Client: The target is a response regulator receiver domain-containing protein from Alphaproteobacteria: MTQSILVAEDEMIVAYDLRDTVEEAGYRVEGPHAGISAAMFAFQKERPDLAILDVQLNDGMVFEFAAKLAEQGVPIIFHSGLHTHEEIAERFPGARTLEKPCPPAEMLDAVNDVLARAA

The starting minibinder is: SRRYMRKMVRILERVEKELKKEGLPGDEELIELLKKLEKAIEEVFLKGKSKKPALKYAKELSKYEDFRSIKKLVEWLLSQ

Modelled complex:
Amino acid sequence: MTQSILVAEDEMIVAYDLRDTVEEAGYRVEGPHAGISAAMFAFQKERPDLAILDVQLNDGMVFEFAAKLAEQGVPIIFHSGLHTHEEIAERFPGARTLEKPCPPAEMLDAVNDVLARAA
Amino acid sequence: SRRYMRKMVRILERVEKELKKEGLPGDEELIELLKKLEKAIEEVFLKGKSKKPALKYAKELSKYEDFRSIKKLVEWLLSQ
Repeated sequence: MTQSILVAEDEMIVAYDLRDTVEEAGYRVEGPHAGISAAMFAFQKERPDLAILDVQLNDGMVFEFAAKLAEQGVPIIFHSGLHTHEEIAERFPGARTLEKPCPPAEMLDAVNDVLARAA
Repeated sequence: SRRYMRKMVRILERVEKELKKEGLPGDEELIELLKKLEKAIEEVFLKGKSKKPALKYAKELSKYEDFRSIKKLVEWLLSQ
């Protein structure tokens, strides 16, 4: 069963880079979604195995959506700016945070590590 | 590396196609900047040309909200 990764990112170049990186590693990508509304709709149809989330999307901050994912046991990687790391750690202590933009190898290491722990 | 450079060029081309599909008034200027960046990146990796034009076009693109991270991405790419 191919594991699915929900990707929410509103910058098209970053979004496509993430999608290609993750798909090349053999995962299925749900998205990329530029907004919370589209990501929420996808989540409601199918629970992903992992979510990679930018903190700021085109229709707002991702934290309420992230809380819903966490409530359902979906592991989260935040792909965000440096100044938000402390807020994320306080609100989502189990989530991994990577500074945007993240080199492909670093992103894949985080994905593999998080999925291995959830398994 | 040439592999990641080719991946980035393909991504830039894909973004250009999506913008053309939308046909919004401001997108023609963005598409032109993306094409200039693409060519400038190729000239660095394939012809050994200066990194300065690629950095210039990435800086201009980064002024647009939808491309705010492009300058850092290009800087990382060019450091490979």

Consultant: Every structure, gain, loss and neutral effect described here is a computational estimate, not a measurement.

Client: What do Y4L and I11V, in the binder's first helix, do together?

Consultant: They give a predicted gain and become the baseline. Leu4 gives up Tyr4's hydrogen bond to target Asp17 and its contact with Pro104, while the smaller Val11 still rests against target Ile13, Tyr16 and Asp17. Binder Arg3 also gains a salt bridge to target Glu24. Neither change can be credited separately.

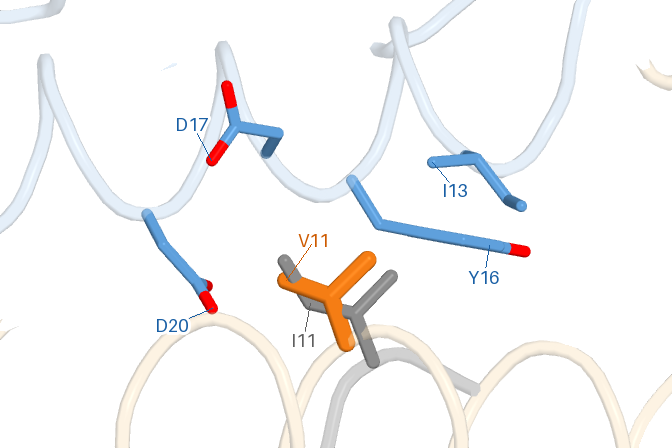
I11V beside target Ile13, Tyr16, Asp17 and Asp20, with the old side chain gray, the new one orange and target residues blue. These views use one predicted model apiece and draw its polar contacts as dashes; a bond that most other predictions lack is treated as absent in the text.

Client: How about L73Q, in helix 4?

Consultant: Predicted affinity falls sharply. Leu73 lies against target Ile13 and Pro101, which glutamine only grazes. In this setting, the polar amide seems a poor substitute for that nonpolar packing.

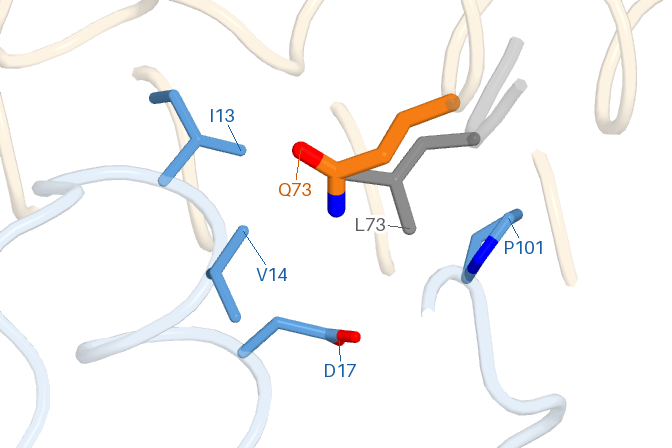
L73Q with target Ile13, Val14, Asp17 and Pro101.

Client: And V11S, back in helix 1?

Consultant: That is predicted to diminish binding. Serine hardly reaches target Ile13, Tyr16 and Asp17, probably being too small and polar to fill valine's place. A new salt bridge from binder Arg14 to target Asp20 does not compensate.

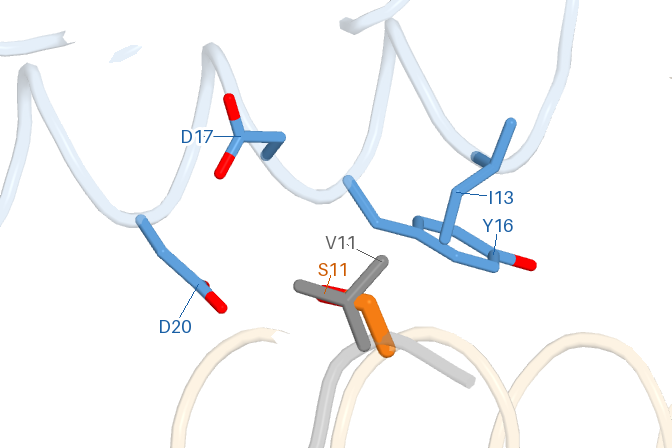
V11S with target Ile13, Tyr16, Asp17 and Asp20.

Client: What happens with F67H, in the loop before helix 4?

Consultant: It brings a large predicted loss. Phe67 sits against target Ile13, whereas the histidine variant cannot be placed reliably on the target. A hydrophobic ring may be needed here, but there are no dependable new contacts to compare.

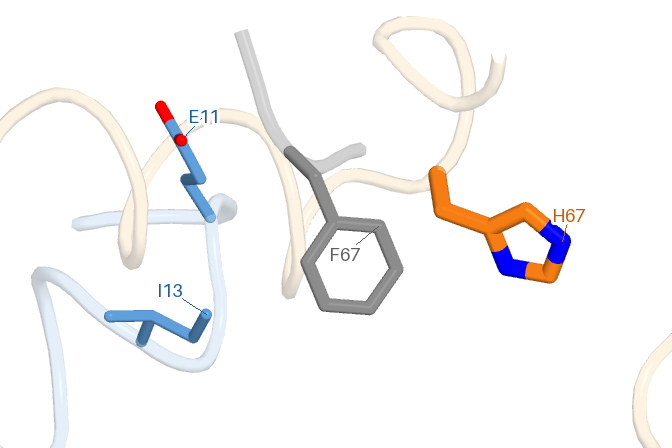
F67H, overlaid on the earlier design's pose, near target Glu11 and Ile13.

Client: What does K72I do in helix 4?

Consultant: This variant is expected to be a much weaker binder. Isoleucine keeps the contact with target Pro101 but cannot make lysine's salt bridge to target Glu99. Losing the charge may contribute, although binder Arg3 and Ser69 lose contacts too.

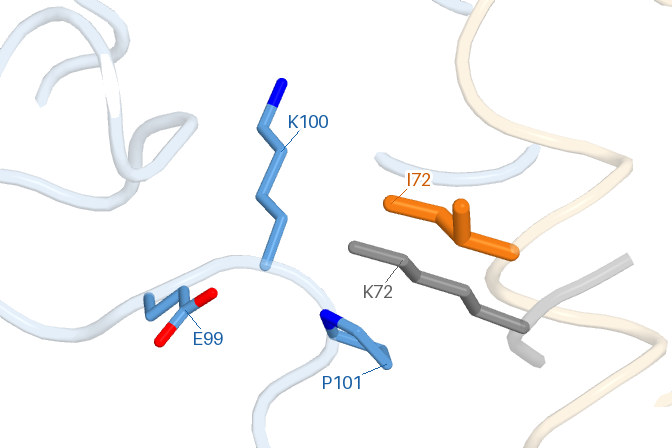
K72I with target Glu99, Lys100 and Pro101.

Client: And W76M, a turn further along?

Consultant: Predicted affinity is essentially unchanged, and the baseline keeps Trp76. Tryptophan covers target Pro103 and Pro104, while methionine reaches only Pro103. A flexible nonpolar chain apparently suffices.

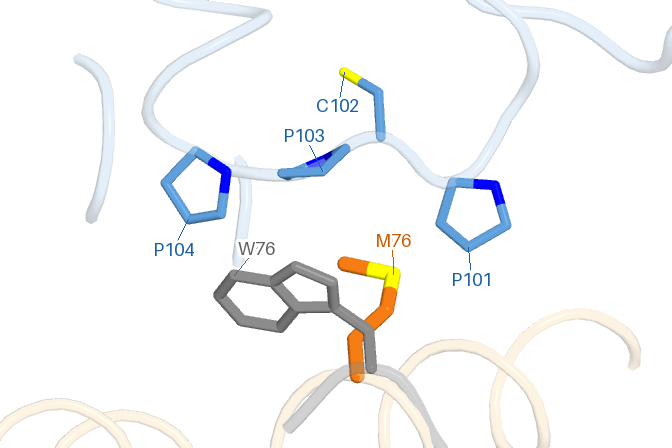
W76M with target Pro101, Cys102, Pro103 and Pro104.

Client: Suppose a step combines R68M and L73V, both in helix 4.

Consultant: The predicted loss is large. Arg68 forms salt bridges with target Asp10 and Glu11, whereas uncharged methionine merely brushes Glu11. Val73 retains target Pro101 but loses Ile13. Either the missing charge or the shorter side chain could be responsible, or both.

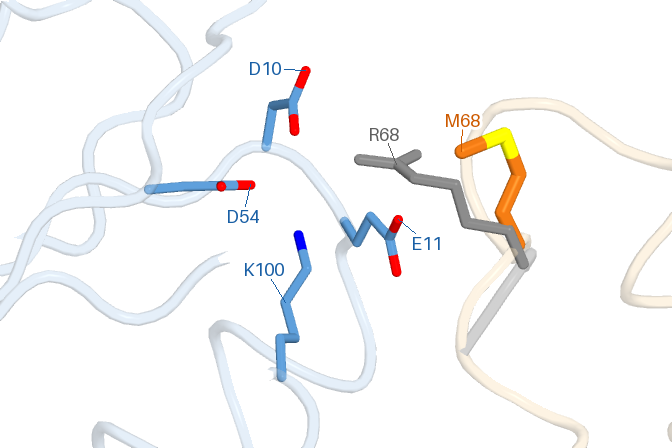
R68M with target Asp10, Glu11, Asp54 and Lys100.

Client: How does V11L fare?

Consultant: Predicted affinity falls. Leucine meets the same target residues as valine, Ile13, Tyr16 and Asp17, so those contacts do not explain it. Binder Arg3 loses its bridge to target Glu24, perhaps because the extra bulk shifts the helix.

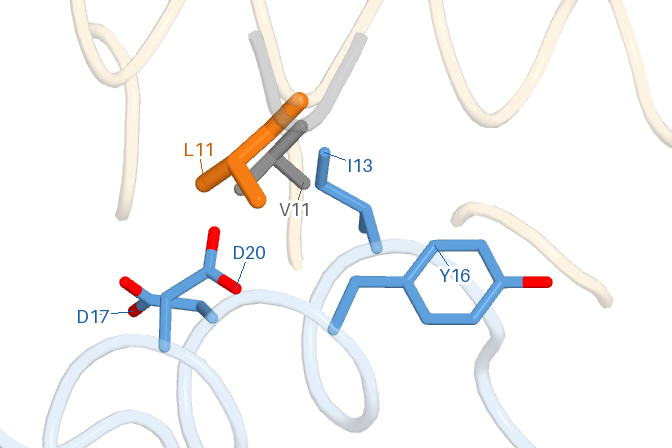
V11L with target Ile13, Tyr16, Asp17 and Asp20.

Client: What about E18Q in helix 1 with L34F in helix 2?

Consultant: The pair is predicted to diminish binding. Binder residue 18 moves from target Tyr16 to Met12. Phe34 reaches target Ile13, where Leu34 has no consistent contact, but binder Leu12 loses its own hold on Ile13. The larger ring may displace useful packing, though its effect is not isolated.

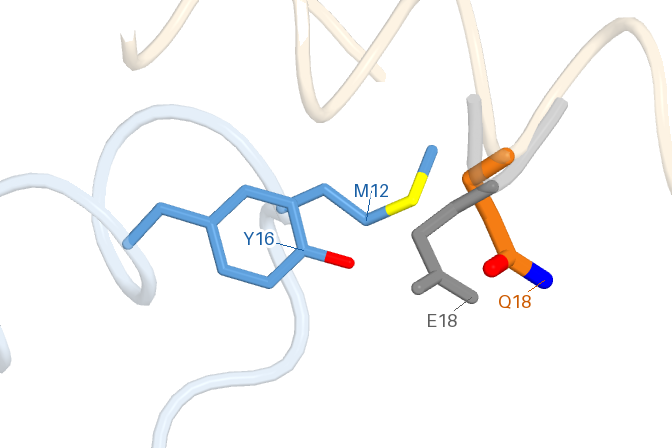
E18Q with target Met12 and Tyr16.

Client: And L12K in helix 1 with D66P in the loop?

Consultant: Predicted affinity drops steeply, and no reliable binding arrangement emerges. In the baseline, Leu12 presses on target Ile13 and Asp66 skims target Glu11. A charge beside that hydrophobic side chain could be costly, as could proline's constraint on the loop backbone.

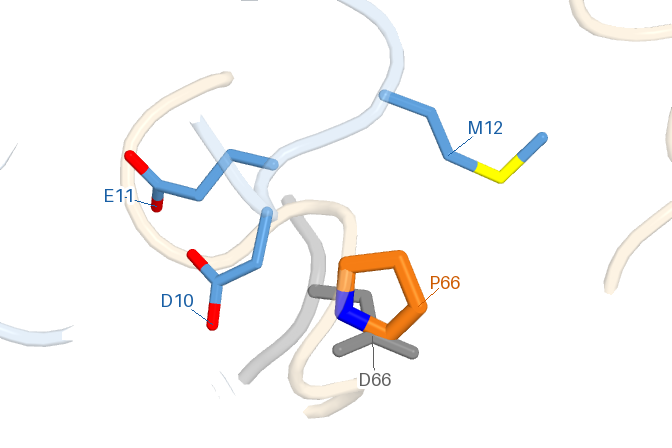
D66P with target Asp10, Glu11 and Met12.

Client: What comes of E18M with L73I?

Consultant: A weaker binder is expected. Met18 adds target Met12 to the existing Tyr16 contact, but Ile73 keeps only target Pro101 and loses Ile13. Like valine, isoleucine branches close to the backbone, which may fit poorly here, but neither is seen alone at position 73.

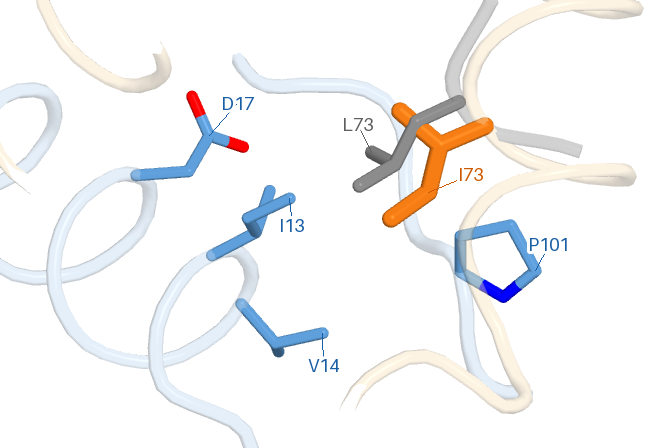
L73I with target Ile13, Val14, Asp17 and Pro101.

Client: How about V15F, in helix 1?

Consultant: It is predicted to diminish binding greatly. Val15 nestles among target Met12, Ile13 and Tyr16. Phenylalanine keeps Met12 and Tyr16, but both it and binder Leu12 lose Ile13, suggesting that the ring props the surfaces apart.

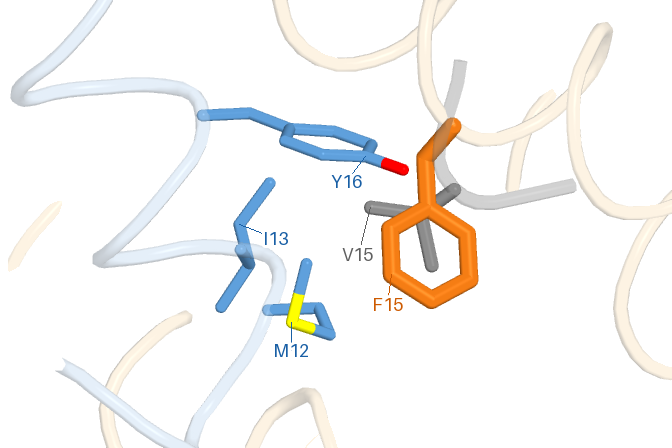
V15F with target Met12, Ile13 and Tyr16.

Client: What do I70T and L73Q do together in helix 4?

Consultant: Predicted affinity rises, and both changes join the baseline. Thr70 touches target Ile13 more lightly than Ile70 does, and Gln73 keeps target Pro101 while giving up Ile13. Elsewhere, binder Met8 now reaches target Ile13, and binder Glu18 reaches target Met12. Since L73Q alone is a large predicted loss, Thr70 makes the difference alongside it, perhaps by leaving room for repacking around Ile13.

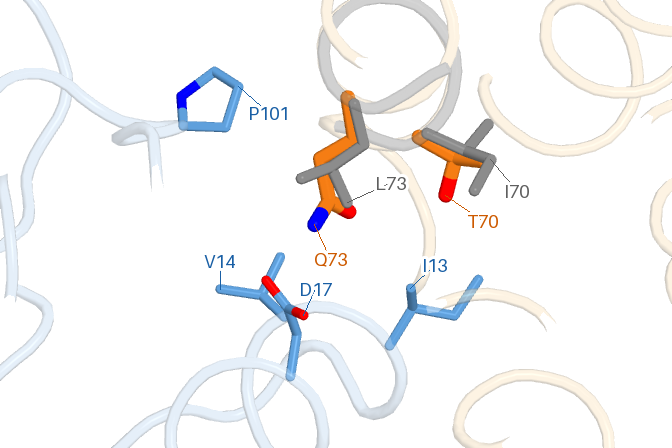
L73Q and I70T with target Ile13, Val14, Asp17 and Pro101.

Client: From there, what about R68N with Q73D?

Consultant: That step gives a large predicted loss. Asn68 keeps a backbone hydrogen bond to target Glu11 but forfeits arginine's salt bridges to Asp10, Glu11 and Asp54. Asp73 has only a glancing contact with target Pro101. Both changes make the binder more negative, which probably suits this acidic surface poorly.

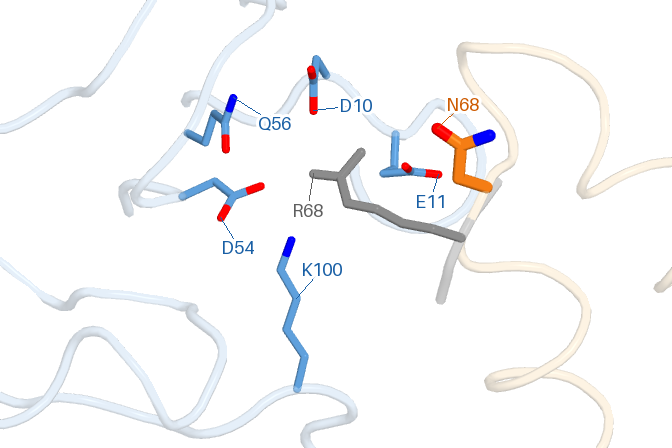
R68N with target Asp10, Glu11, Asp54, Gln56 and Lys100.

Client: And R14Q, in helix 1?

Consultant: It is predicted to boost binding and is carried forward. Gln14 stays against target Tyr16 but gives up arginine's salt bridge to target Asp20. Binder Lys7 and Arg10 both pair with Asp20 instead, so removing one positive charge may let its neighbours engage.

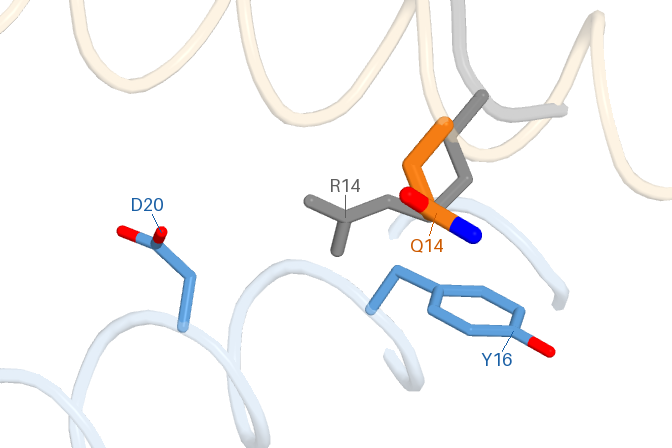
R14Q with target Tyr16 and Asp20.

Client: What happens when R68N comes with K72M?

Consultant: Predicted affinity falls. Met72 rests on target Pro101 as lysine does, while Asn68 loses the bridges to target Asp10, Glu11 and Asp54. That points toward position 68, without isolating it.

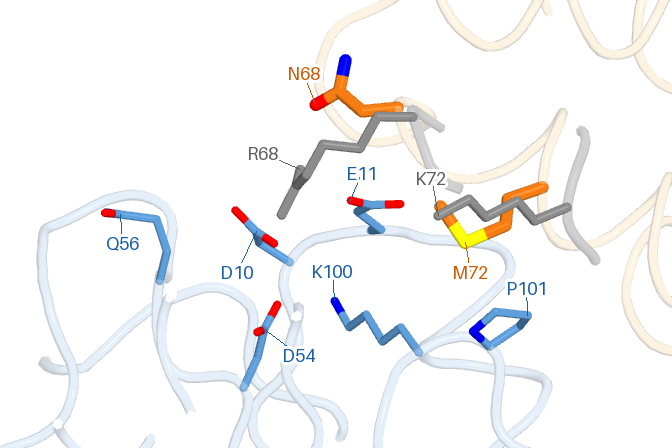
R68N and K72M with target Asp10, Glu11, Asp54, Gln56, Lys100 and Pro101.

Client: What does T70I do?

Consultant: The result is expected to be a far weaker binder. Either side chain contacts target Ile13, but with isoleucine, binder Met8 and Leu34 both lose it. This recreates the Ile70 and Gln73 pairing of the second step, and supports the idea that threonine lets other residues close in when Gln73 is present.

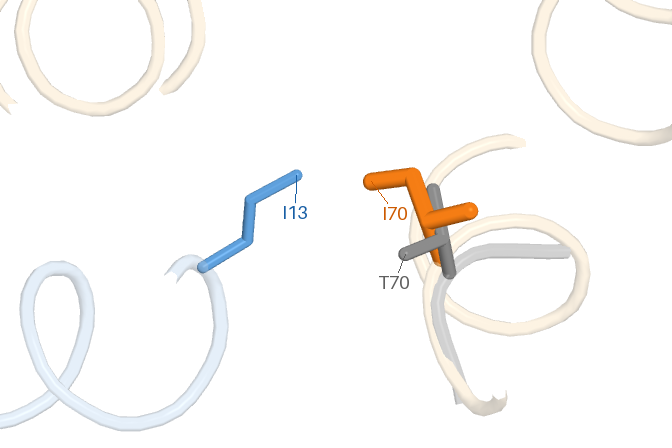
T70I beside target Ile13.

Client: How about R2E in helix 1 with K71E in helix 4?

Consultant: The predicted effect is neutral, so the baseline stands. Neither position has a lasting contact with the target before or after, which probably explains why reversing both charges is tolerated.

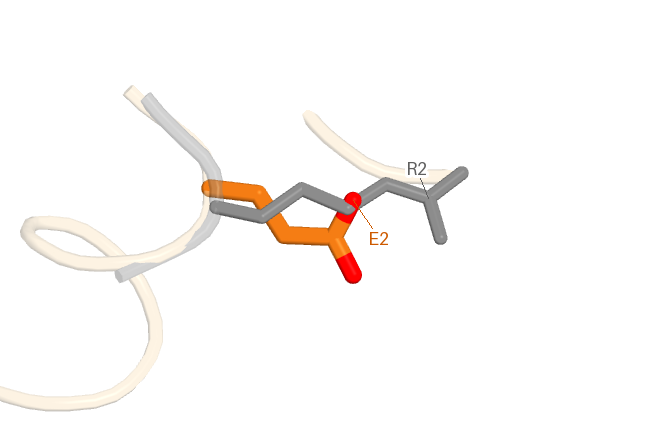
R2E, with no target residue near enough to draw.

Client: And V11R?

Consultant: It produces a large predicted loss. Arg11 gains a salt bridge to target Asp20 but loses valine's contact with Ile13, and binder Lys7 loses its salt bridge and hydrogen bond to target Asp17. Together with serine and leucine, this suggests a site suited to a compact nonpolar residue.

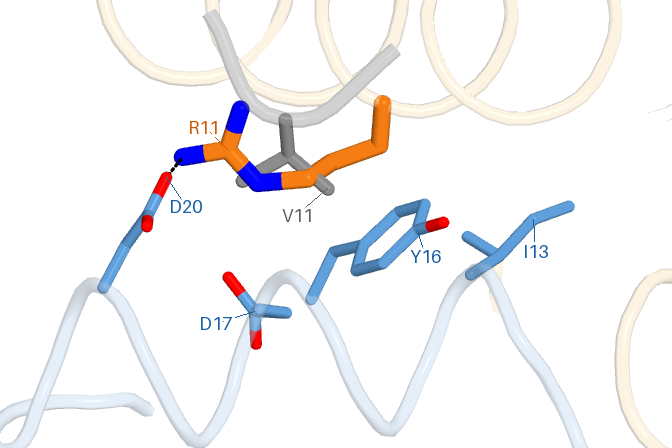
V11R with target Ile13, Tyr16, Asp17 and Asp20.

Client: Which design comes out best overall?

Consultant: The one carrying Y4L, I11V, R14Q, I70T and L73Q, which is expected to be a much stronger binder than the start. Its sequence is: SRRLMRKMVRVLEQVEKELKKEGLPGDEELIELLKKLEKAIEEVFLKGKSKKPALKYAKELSKYEDFRSTKKQVEWLLSQ

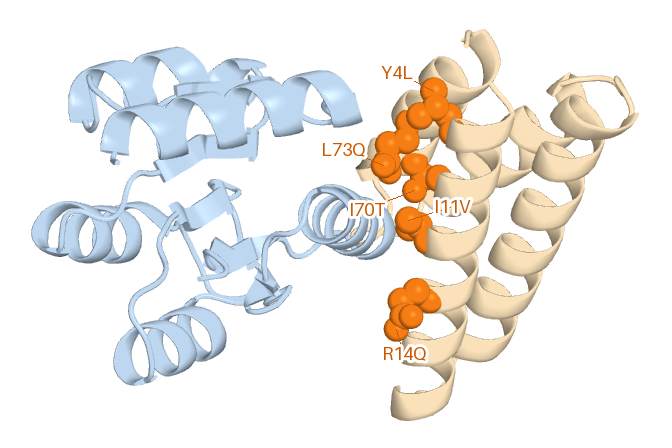
The whole final complex, with the target pale blue, the binder pale orange and side chains that differ from the start as orange spheres.

Client: So what does this target want from a binder?

Consultant: The predictions favor a close, mostly nonpolar fit around target Ile13 and neighbouring Met12 and Tyr16. On the binder, that means compact valines at 11 and 15 and Phe67 in the loop, supported by Met8, Leu12 and Leu34. Positions 70 and 73 are best chosen together, since Gln73 is favored with Thr70 and strongly disfavored with Ile70.

Around that core, they favor well-placed positive charges: binder Arg68 facing target Asp10, Glu11 and Asp54, binder Lys7 facing target Asp17 and Asp20, and binder Arg10 sharing Asp20, with neutral Gln14 nearby. Against the target's prolines, binder position 72 does better with lysine than isoleucine, while 76 accepts tryptophan or methionine.

They argue against extra bulk at binder positions 11 and 15, serine or arginine at 11, and histidine at 67. Removing Arg68, or putting lysine at 12 with proline at 66, also looks risky, though that evidence comes only from paired changes.